A single tryptophan sits near the end of the target chain, on the strand that the starting binder pairs with. The target is an SDR family NAD(P)-dependent oxidoreductase from Limosilactobacillus mucosae, possibly just one domain of it.

Target sequence: MAKDLENKTAIVTAASRGIGLAIAEKFVAEGAIVYMAVRDSEKNRQLTEQLHDQNENYRCVFYDAFDFTTYAPMIQQVVDEVGHLDILVNNCWHNGR

Starting minibinder, 63 residues: MKYLYVDVYLNLETLSEEEFRKVYELVAEAAAEFAESVEELRKEAEKEYKSTKKGKFRIKVEE

Structure prediction before any mutation:
């Protein structure tokens, strides 16, 4: 079957685990290039490098989820590297009630 | 109680309606792995899709 997101580029925030990682995996399985936006740490560098070794469509970009001023530079970096951005997934946790 | 909002922004200049729907389905499937109410997520997703012809949708995941 054809890959439904072939030639698309996405950023997924909070992508080092949980739902963010699951979204990144599903996008890559459909042929997308996915920039996993994660906090810059040794563990996250190792994770994204391991994923990239499995499939070159896994990529890595760094941001700070607690500093909204880091989001625009992150997005610009991806656009600079690939030339376009088709999908942005922003995962944000809130305390209810 | 803690909520996760998954905000998805889509470039409608580069994505077809089918690609939009596929992105939506994949995000909803991933969210369902972490939600107690898969059926409600699917219903909200269908409503959001119909209303989001402006290239954005949101999925809320409750724990």
């Amino acid at each position: 079957m054809a890959k439904d997101l072939e030639n698309k580029t996405a950023i997924v925030t909070a992508a080092s685990r949980g739902i963010g990682l699951a979204i990144a995996e599903k996008f890559v399985a459909e042929g997308a290039i996915v920039y996993m936006a994660v906090r810059d740490s040794e563990k996250n560098r190792q994770l994204t490098e391991q994923l990239h070794d499995q499939n070159e469509n896994y990529r890595c970009v760094f941001y700070d989820a607690f500093d909204f001023t880091t989001y625009a530079p992150m997005i610009q970096q991806v656009v600079d590297e690939v030339g376009h951005l088709d999908i942005l997934v922003n995962n944000c946790w809130h305390n209810g009630r | 109680m803690k909520y996760l909002y998954v905000d998805v922004y889509l470039n409608l200049e580069t994505l077809s309606e089918e690609e939009f729907r596929k992105v939506y389905e994949l995000v909803a499937e991933a969210a369902a792995e972490f939600a107690e109410s898969v059926e409600e997520l699917r219903k909200e997703a269908e409503k959001e899709y119909k209303s989001t012809k402006k290239g954005k949708f949101r999925i809320k995941v409750e724990e």

The binder's first strand makes backbone hydrogen bonds along target Leu88 to Gly96, while its first helix lies against the target helix bearing Ile19, Ile23 and Phe27. Each variant mutates the incumbent, the best binder so far. All structures and outcomes come from computing and assessing models, with nothing measured.

## Variant 1

Q: What is the expected affinity change for p.Tyr5Gln with p.Asp7His?

A: A decrease is expected. Binder Gln5 keeps the backbone bond to target Cys92 and the packing on His94, and binder His7 keeps the backbone bond to target Asn90. The contacts leave the loss unexplained, though glutamine generally favours strands less than tyrosine does.

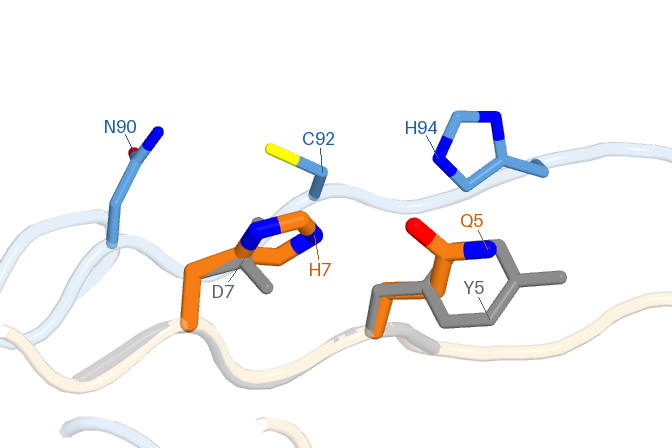
Close-up of p.Tyr5Gln and p.Asp7His, with old side chains gray, new ones orange, and target Asn90, Cys92 and His94 blue. Throughout, dashed lines are the polar contacts of just the one model drawn; the discussion ignores those that don't recur across predictions.

## Variant 2

Q: Does p.Asp7Phe with p.Phe34Ile favour or disfavour binding?

A: It disfavours predicted binding. Binder Phe7 adds packing on target Cys92, but binder Ile34 reaches only target Ile19, whereas phenylalanine also covers Gly18. Losing that cover may outweigh the gain, though neither mutation is tested alone.

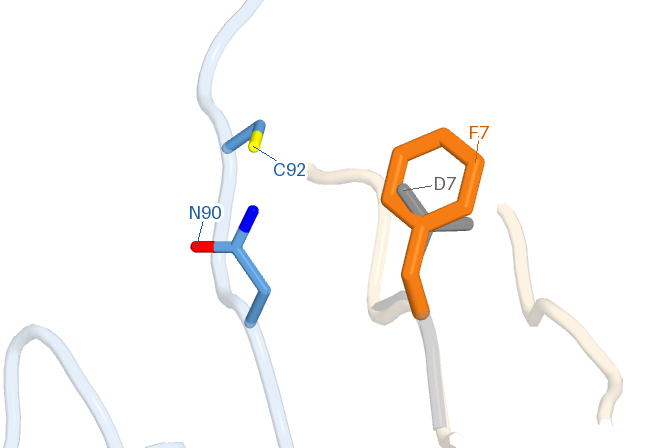
Close-up of p.Asp7Phe with target Asn90 and Cys92.

## Variant 3

Q: Is p.Leu4Val with p.Tyr5Thr a better binder, a worse binder, or equivalent?

A: A better binder by prediction, and the new incumbent. Binder Val4 keeps target Ile19 and Trp93 while giving up Asn91 and Cys92. Binder Thr5 adds a hydrogen bond to target His94, and binder Tyr3 and Val61 gain packing on target His94 and Ile19, respectively. Both new residues are beta-branched, which may steady the paired strand.

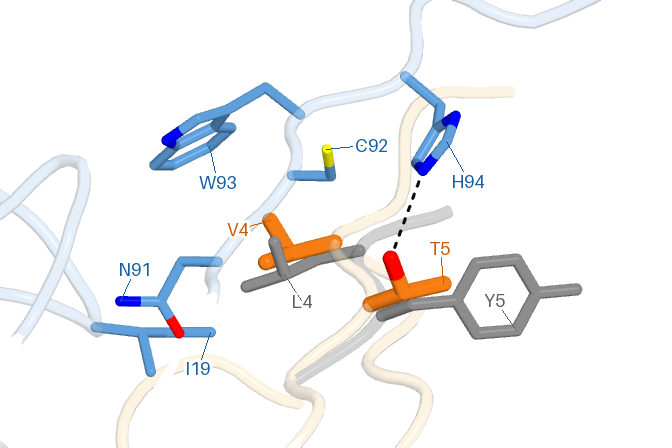
Close-up of p.Leu4Val and p.Tyr5Thr with target Ile19 and Asn91 to His94.

## Variant 4

Q: What is the binding consequence of p.Glu18Arg with p.Ser51Asn?

A: Enhanced binding is predicted, and both mutations carry forward. These positions, in the binder's first and second helices, have no lasting contact with the target before or after, so the interface offers no explanation.

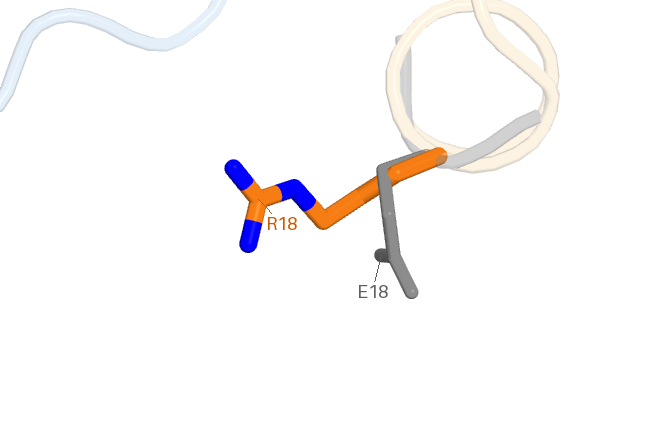
Close-up of p.Glu18Arg, with no target residue near enough to draw.

## Variant 5

Q: How is affinity expected to change with p.Val8Met and p.Glu19Tyr?

A: It is expected to decrease. Binder Val8 rests on target Val89, which methionine only grazes. Binder Tyr19 lies against target Lys8 but lacks the charge for glutamate's salt bridge. Nearby contacts shift both ways, with binder Thr14 losing its bond to target Lys8 and binder Leu15 reaching target Ile87. Either mutation could be responsible.

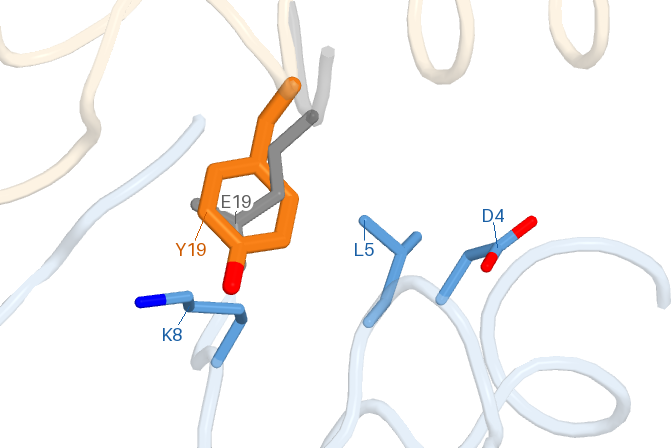
Close-up of p.Glu19Tyr with target Asp4, Leu5 and Lys8.

## Variant 6

Q: Is binding favoured or disfavoured by p.Glu19Asp with p.Glu33His?

A: Neither, in the prediction, so the incumbent stays. Binder Asp19 preserves the salt bridge to target Lys8, while binder His33 loses the one to target Lys26. That bridge may be dispensable, or offset by new contacts such as binder Val6 against target Asn91.

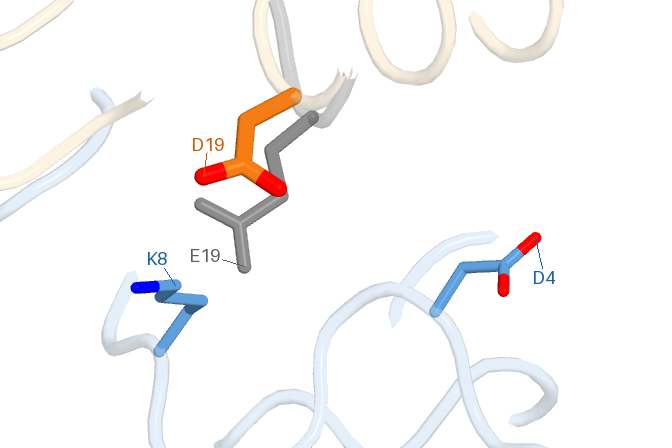
Close-up of p.Glu19Asp with target Asp4 and Lys8.

## Variant 7

Q: How does p.Val8Gln with p.Leu26Asp compare: better, worse, or equivalent?

A: A far worse binder is predicted. The variant cannot be placed reliably on the target, so its contacts are unknown. In the incumbent, Val8 meets target Val89, and Leu26 nestles among target Lys26, Phe27 and Glu30. Burying polar groups at these sites is probably costly, and aspartate may also repel target Glu30.

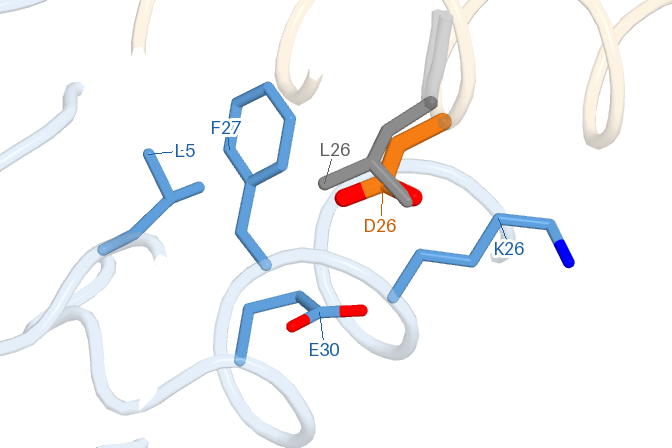
Close-up of p.Leu26Asp with target Leu5, Lys26, Phe27 and Glu30.

## Variant 8

Q: What do p.Tyr3Trp and p.Glu19Gln mean for binding?

A: Predicted binding is essentially unaltered, and neither is kept. Binder Trp3 reproduces tyrosine's backbone bond and packing with target His94. Binder Gln19 trades the salt bridge with target Lys8 for a hydrogen bond to the backbone of target Asp4, which may compensate.

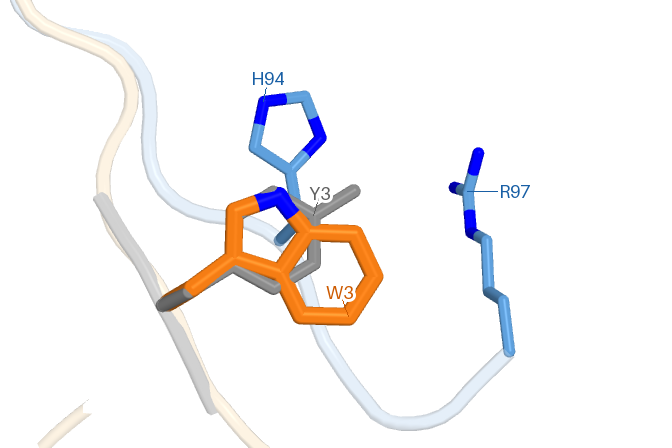
Close-up of p.Tyr3Trp with target His94 and Arg97.

## Variant 9

Q: What affinity change is expected from p.Thr5Val with p.Leu12Thr?

A: None to speak of is predicted, and the incumbent stays. Binder Val5 loses threonine's hydrogen bond to target His94 but keeps the packing and strand pairing, suggesting that branched shape matters more here than the hydroxyl. Binder loop position 12 makes no steady contact in either form.

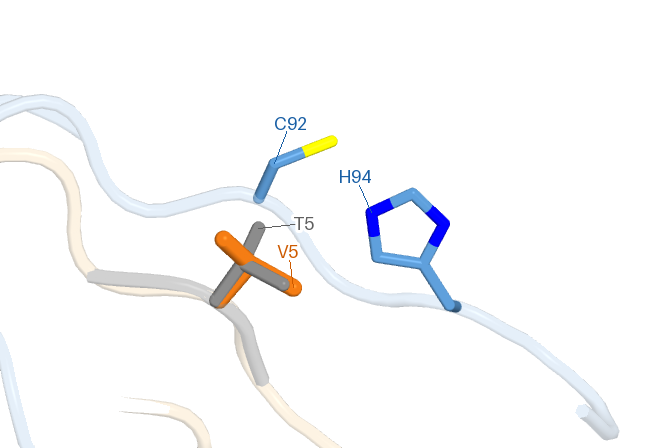
Close-up of p.Thr5Val with target Cys92 and His94.

## Variant 10

Q: Does p.Val6Ile with p.Glu19Asp favour or disfavour binding?

A: It favours modelled binding and becomes the incumbent. Binder Val6 only brushes the target, whereas isoleucine, one carbon larger, settles against target Ile19 and Ile23. Binder Asp19 only skims target Asp4 and Lys8 here, without glutamate's salt bridge. Better hydrophobic filling is a plausible reason, though p.Val6Ile is not tested alone.

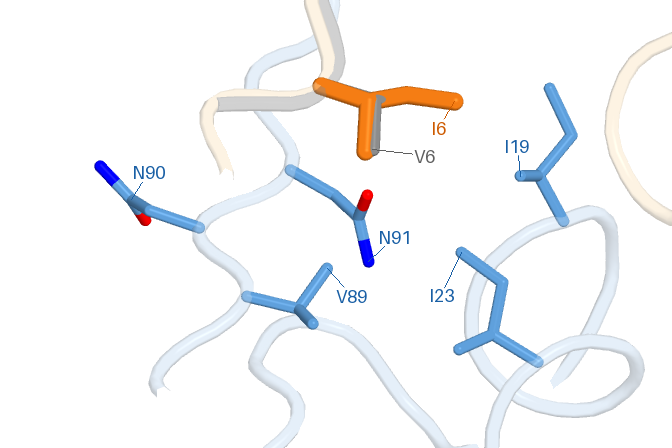
Close-up of p.Val6Ile with target Ile19, Ile23 and Val89 to Asn91.

## Variant 11

Q: Does p.Met1Ser with p.Lys2Gly give a better, worse, or equivalent binder?

A: A worse binder, as computed. Binder Ser1 makes a backbone bond to target Gly96, which methionine hardly reaches in the incumbent, but binder Gly2 loses lysine's packing on target Asn95. Glycine's flexibility may also loosen the end of the strand.

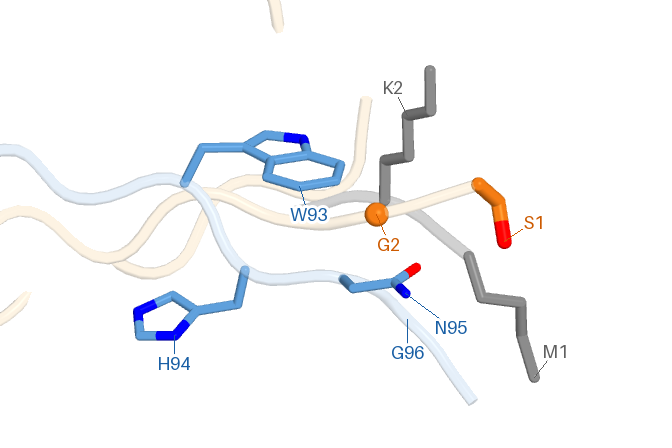
Close-up of p.Met1Ser and p.Lys2Gly with target Trp93 to Gly96.

## Variant 12

Q: What happens to binding with p.Glu13Lys and p.Tyr24His?

A: Reduced binding is predicted. Neither position holds a target contact before or after, yet binder Leu10 leaves target Ile87, and binder Asn11 loses its bond to the backbone of target Leu85. An indirect disturbance of the binder's loop or fold is possible.

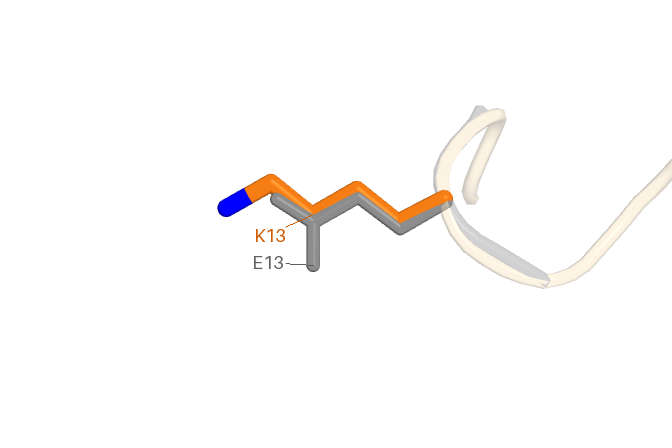
Close-up of p.Glu13Lys, with no target residue within drawing range.

## Variant 13

Q: What is the expected affinity change for p.Met1Thr with p.Lys22Phe?

A: A predicted decrease. Binder Lys22 forms salt bridges with target Asp4 and Glu30; phenylalanine touches both, plus target Leu5, but answers neither charge. Binder Leu26 also loses contact with target Lys26. These losses seem to outweigh the backbone bond that binder Thr1 gains to target Gly96.

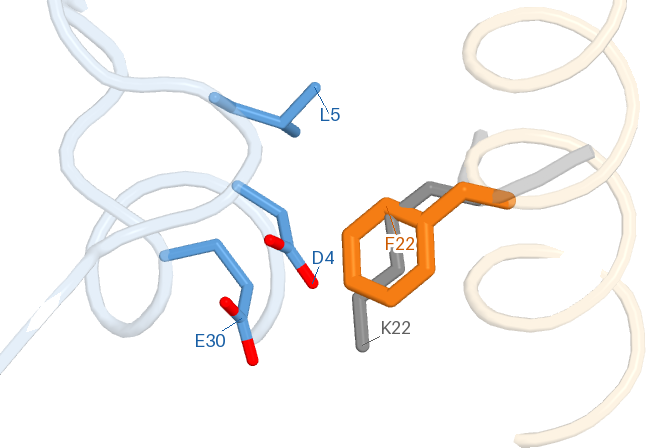
Close-up of p.Lys22Phe with target Asp4, Leu5 and Glu30.

## Variant 14

Q: Do p.Val4Lys and p.Val8Ile together favour or disfavour binding?

A: They strongly disfavour predicted binding. Binder Lys4 keeps valine's contacts with target Ile19 and Trp93 and adds Asn91, while binder Ile8 still meets target Val89. Elsewhere, binder Glu33 loses its bridge to target Lys26. A charge lodged between nonpolar side chains is a likely penalty, although extra bulk at binder position 8 may contribute.

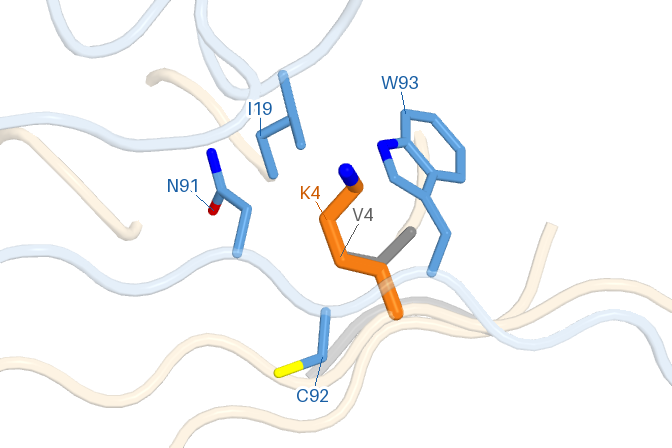
Close-up of p.Val4Lys with target Ile19, Asn91, Cys92 and Trp93.

## Variant 15

Q: Is p.Lys22Gln with p.Glu63Tyr better, worse, or equivalent?

A: A worse binder is predicted. Binder Gln22 still touches target Asp4 but loses the salt bridges to it and to target Glu30. Binder position 63 lies on target Trp93 either way. Although binder Arg18 picks up a bridge to target Asp4, the result again suggests that binder position 22 benefits from positive charge.

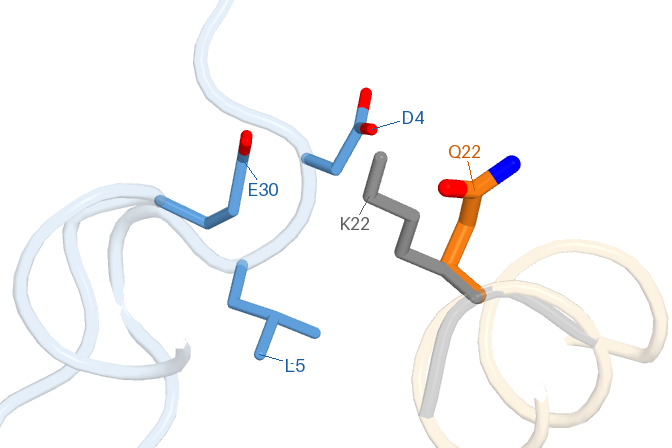
Close-up of p.Lys22Gln with target Asp4, Leu5 and Glu30.

## Variant 16

Q: What is the binding consequence of p.Ala28Leu with p.Ile59Leu?

A: Computed binding is enhanced, and both mutations carry forward. The positions lie in the binder's first helix and second strand, with no persistent target contact before or after. Better internal packing is conceivable, but the contacts do not explain the gain.

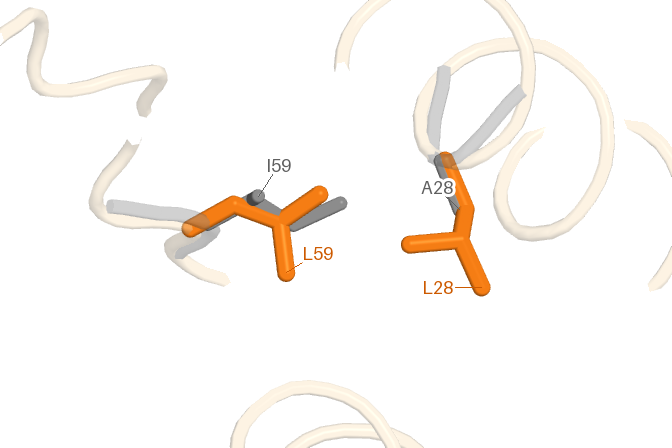
Close-up of p.Ala28Leu and p.Ile59Leu, with no target residue close enough to show.

## Variant 17

Q: How is affinity expected to change with p.Met1Ser and p.Thr52Val?

A: No appreciable change is expected, so the incumbent stays. Binder Ser1 makes the same backbone bond to target Gly96 as methionine now does, and binder position 52 remains off the interface. This hints that p.Lys2Gly is the costlier mutation in variant 11.

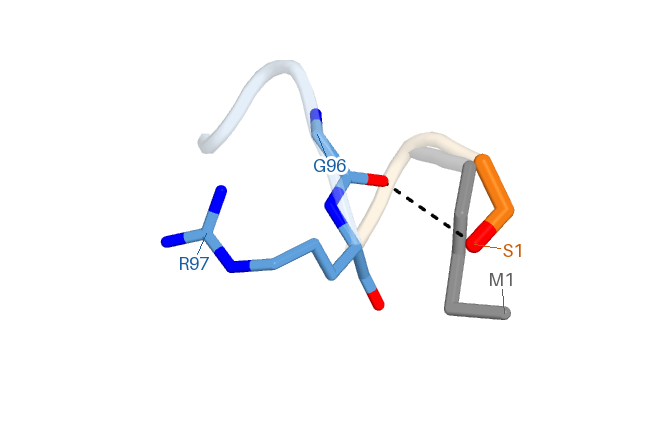
Close-up of p.Met1Ser with target Gly96 and Arg97.

## What the target wants

The best design is variant 16, which combines p.Leu4Val, p.Tyr5Thr, p.Val6Ile, p.Glu18Arg, p.Glu19Asp, p.Ala28Leu, p.Ser51Asn and p.Ile59Leu. It is predicted to bind far better than the start, with a confidently modelled interface in which binder Asp19 does form a salt bridge to target Lys8.

Final sequence: MKYVTIDVYLNLETLSERDFRKVYELVLEAAAEFAESVEELRKEAEKEYKNTKKGKFRLKVEE

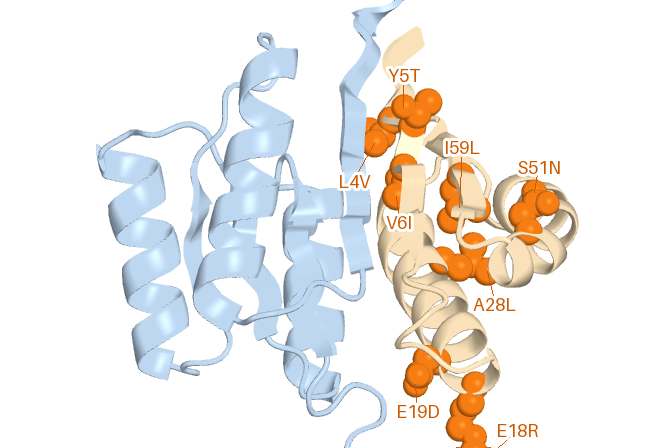
The whole final complex, with the target pale blue, the binder pale orange and side chains that differ from the start as orange spheres.

The predictions favour a binder strand and adjoining loop whose positions 1, 3, 5, 7, 9 and 11 pair through the backbone with target Gly96, His94, Cys92, Asn90, Leu88 and Asp86. An aromatic ring at binder position 3 and threonine or valine at 5 both suit target His94. Between the paired positions, branched nonpolar side chains fare best: binder Val4 against target Ile19 and Trp93, Ile6 against target Ile19 and Ile23, and Val8 against target Val89.

On the binder helix, the favoured design uses Val23, Leu26, Val27, Ala30 and Phe34 to cover the target helix from Gly18 to Phe27. Charges line this patch, with the best support for binder Lys22 between target Asp4 and Glu30. The salt bridges from binder positions 19 and 33 look more negotiable, and positions off the interface can matter too.

The predictions argue against glycine at binder position 2, a charge at 4, an acid at 26, a neutral residue at 22, and replacing Val8 or Phe34. Each of these cautions is an inference from paired mutations.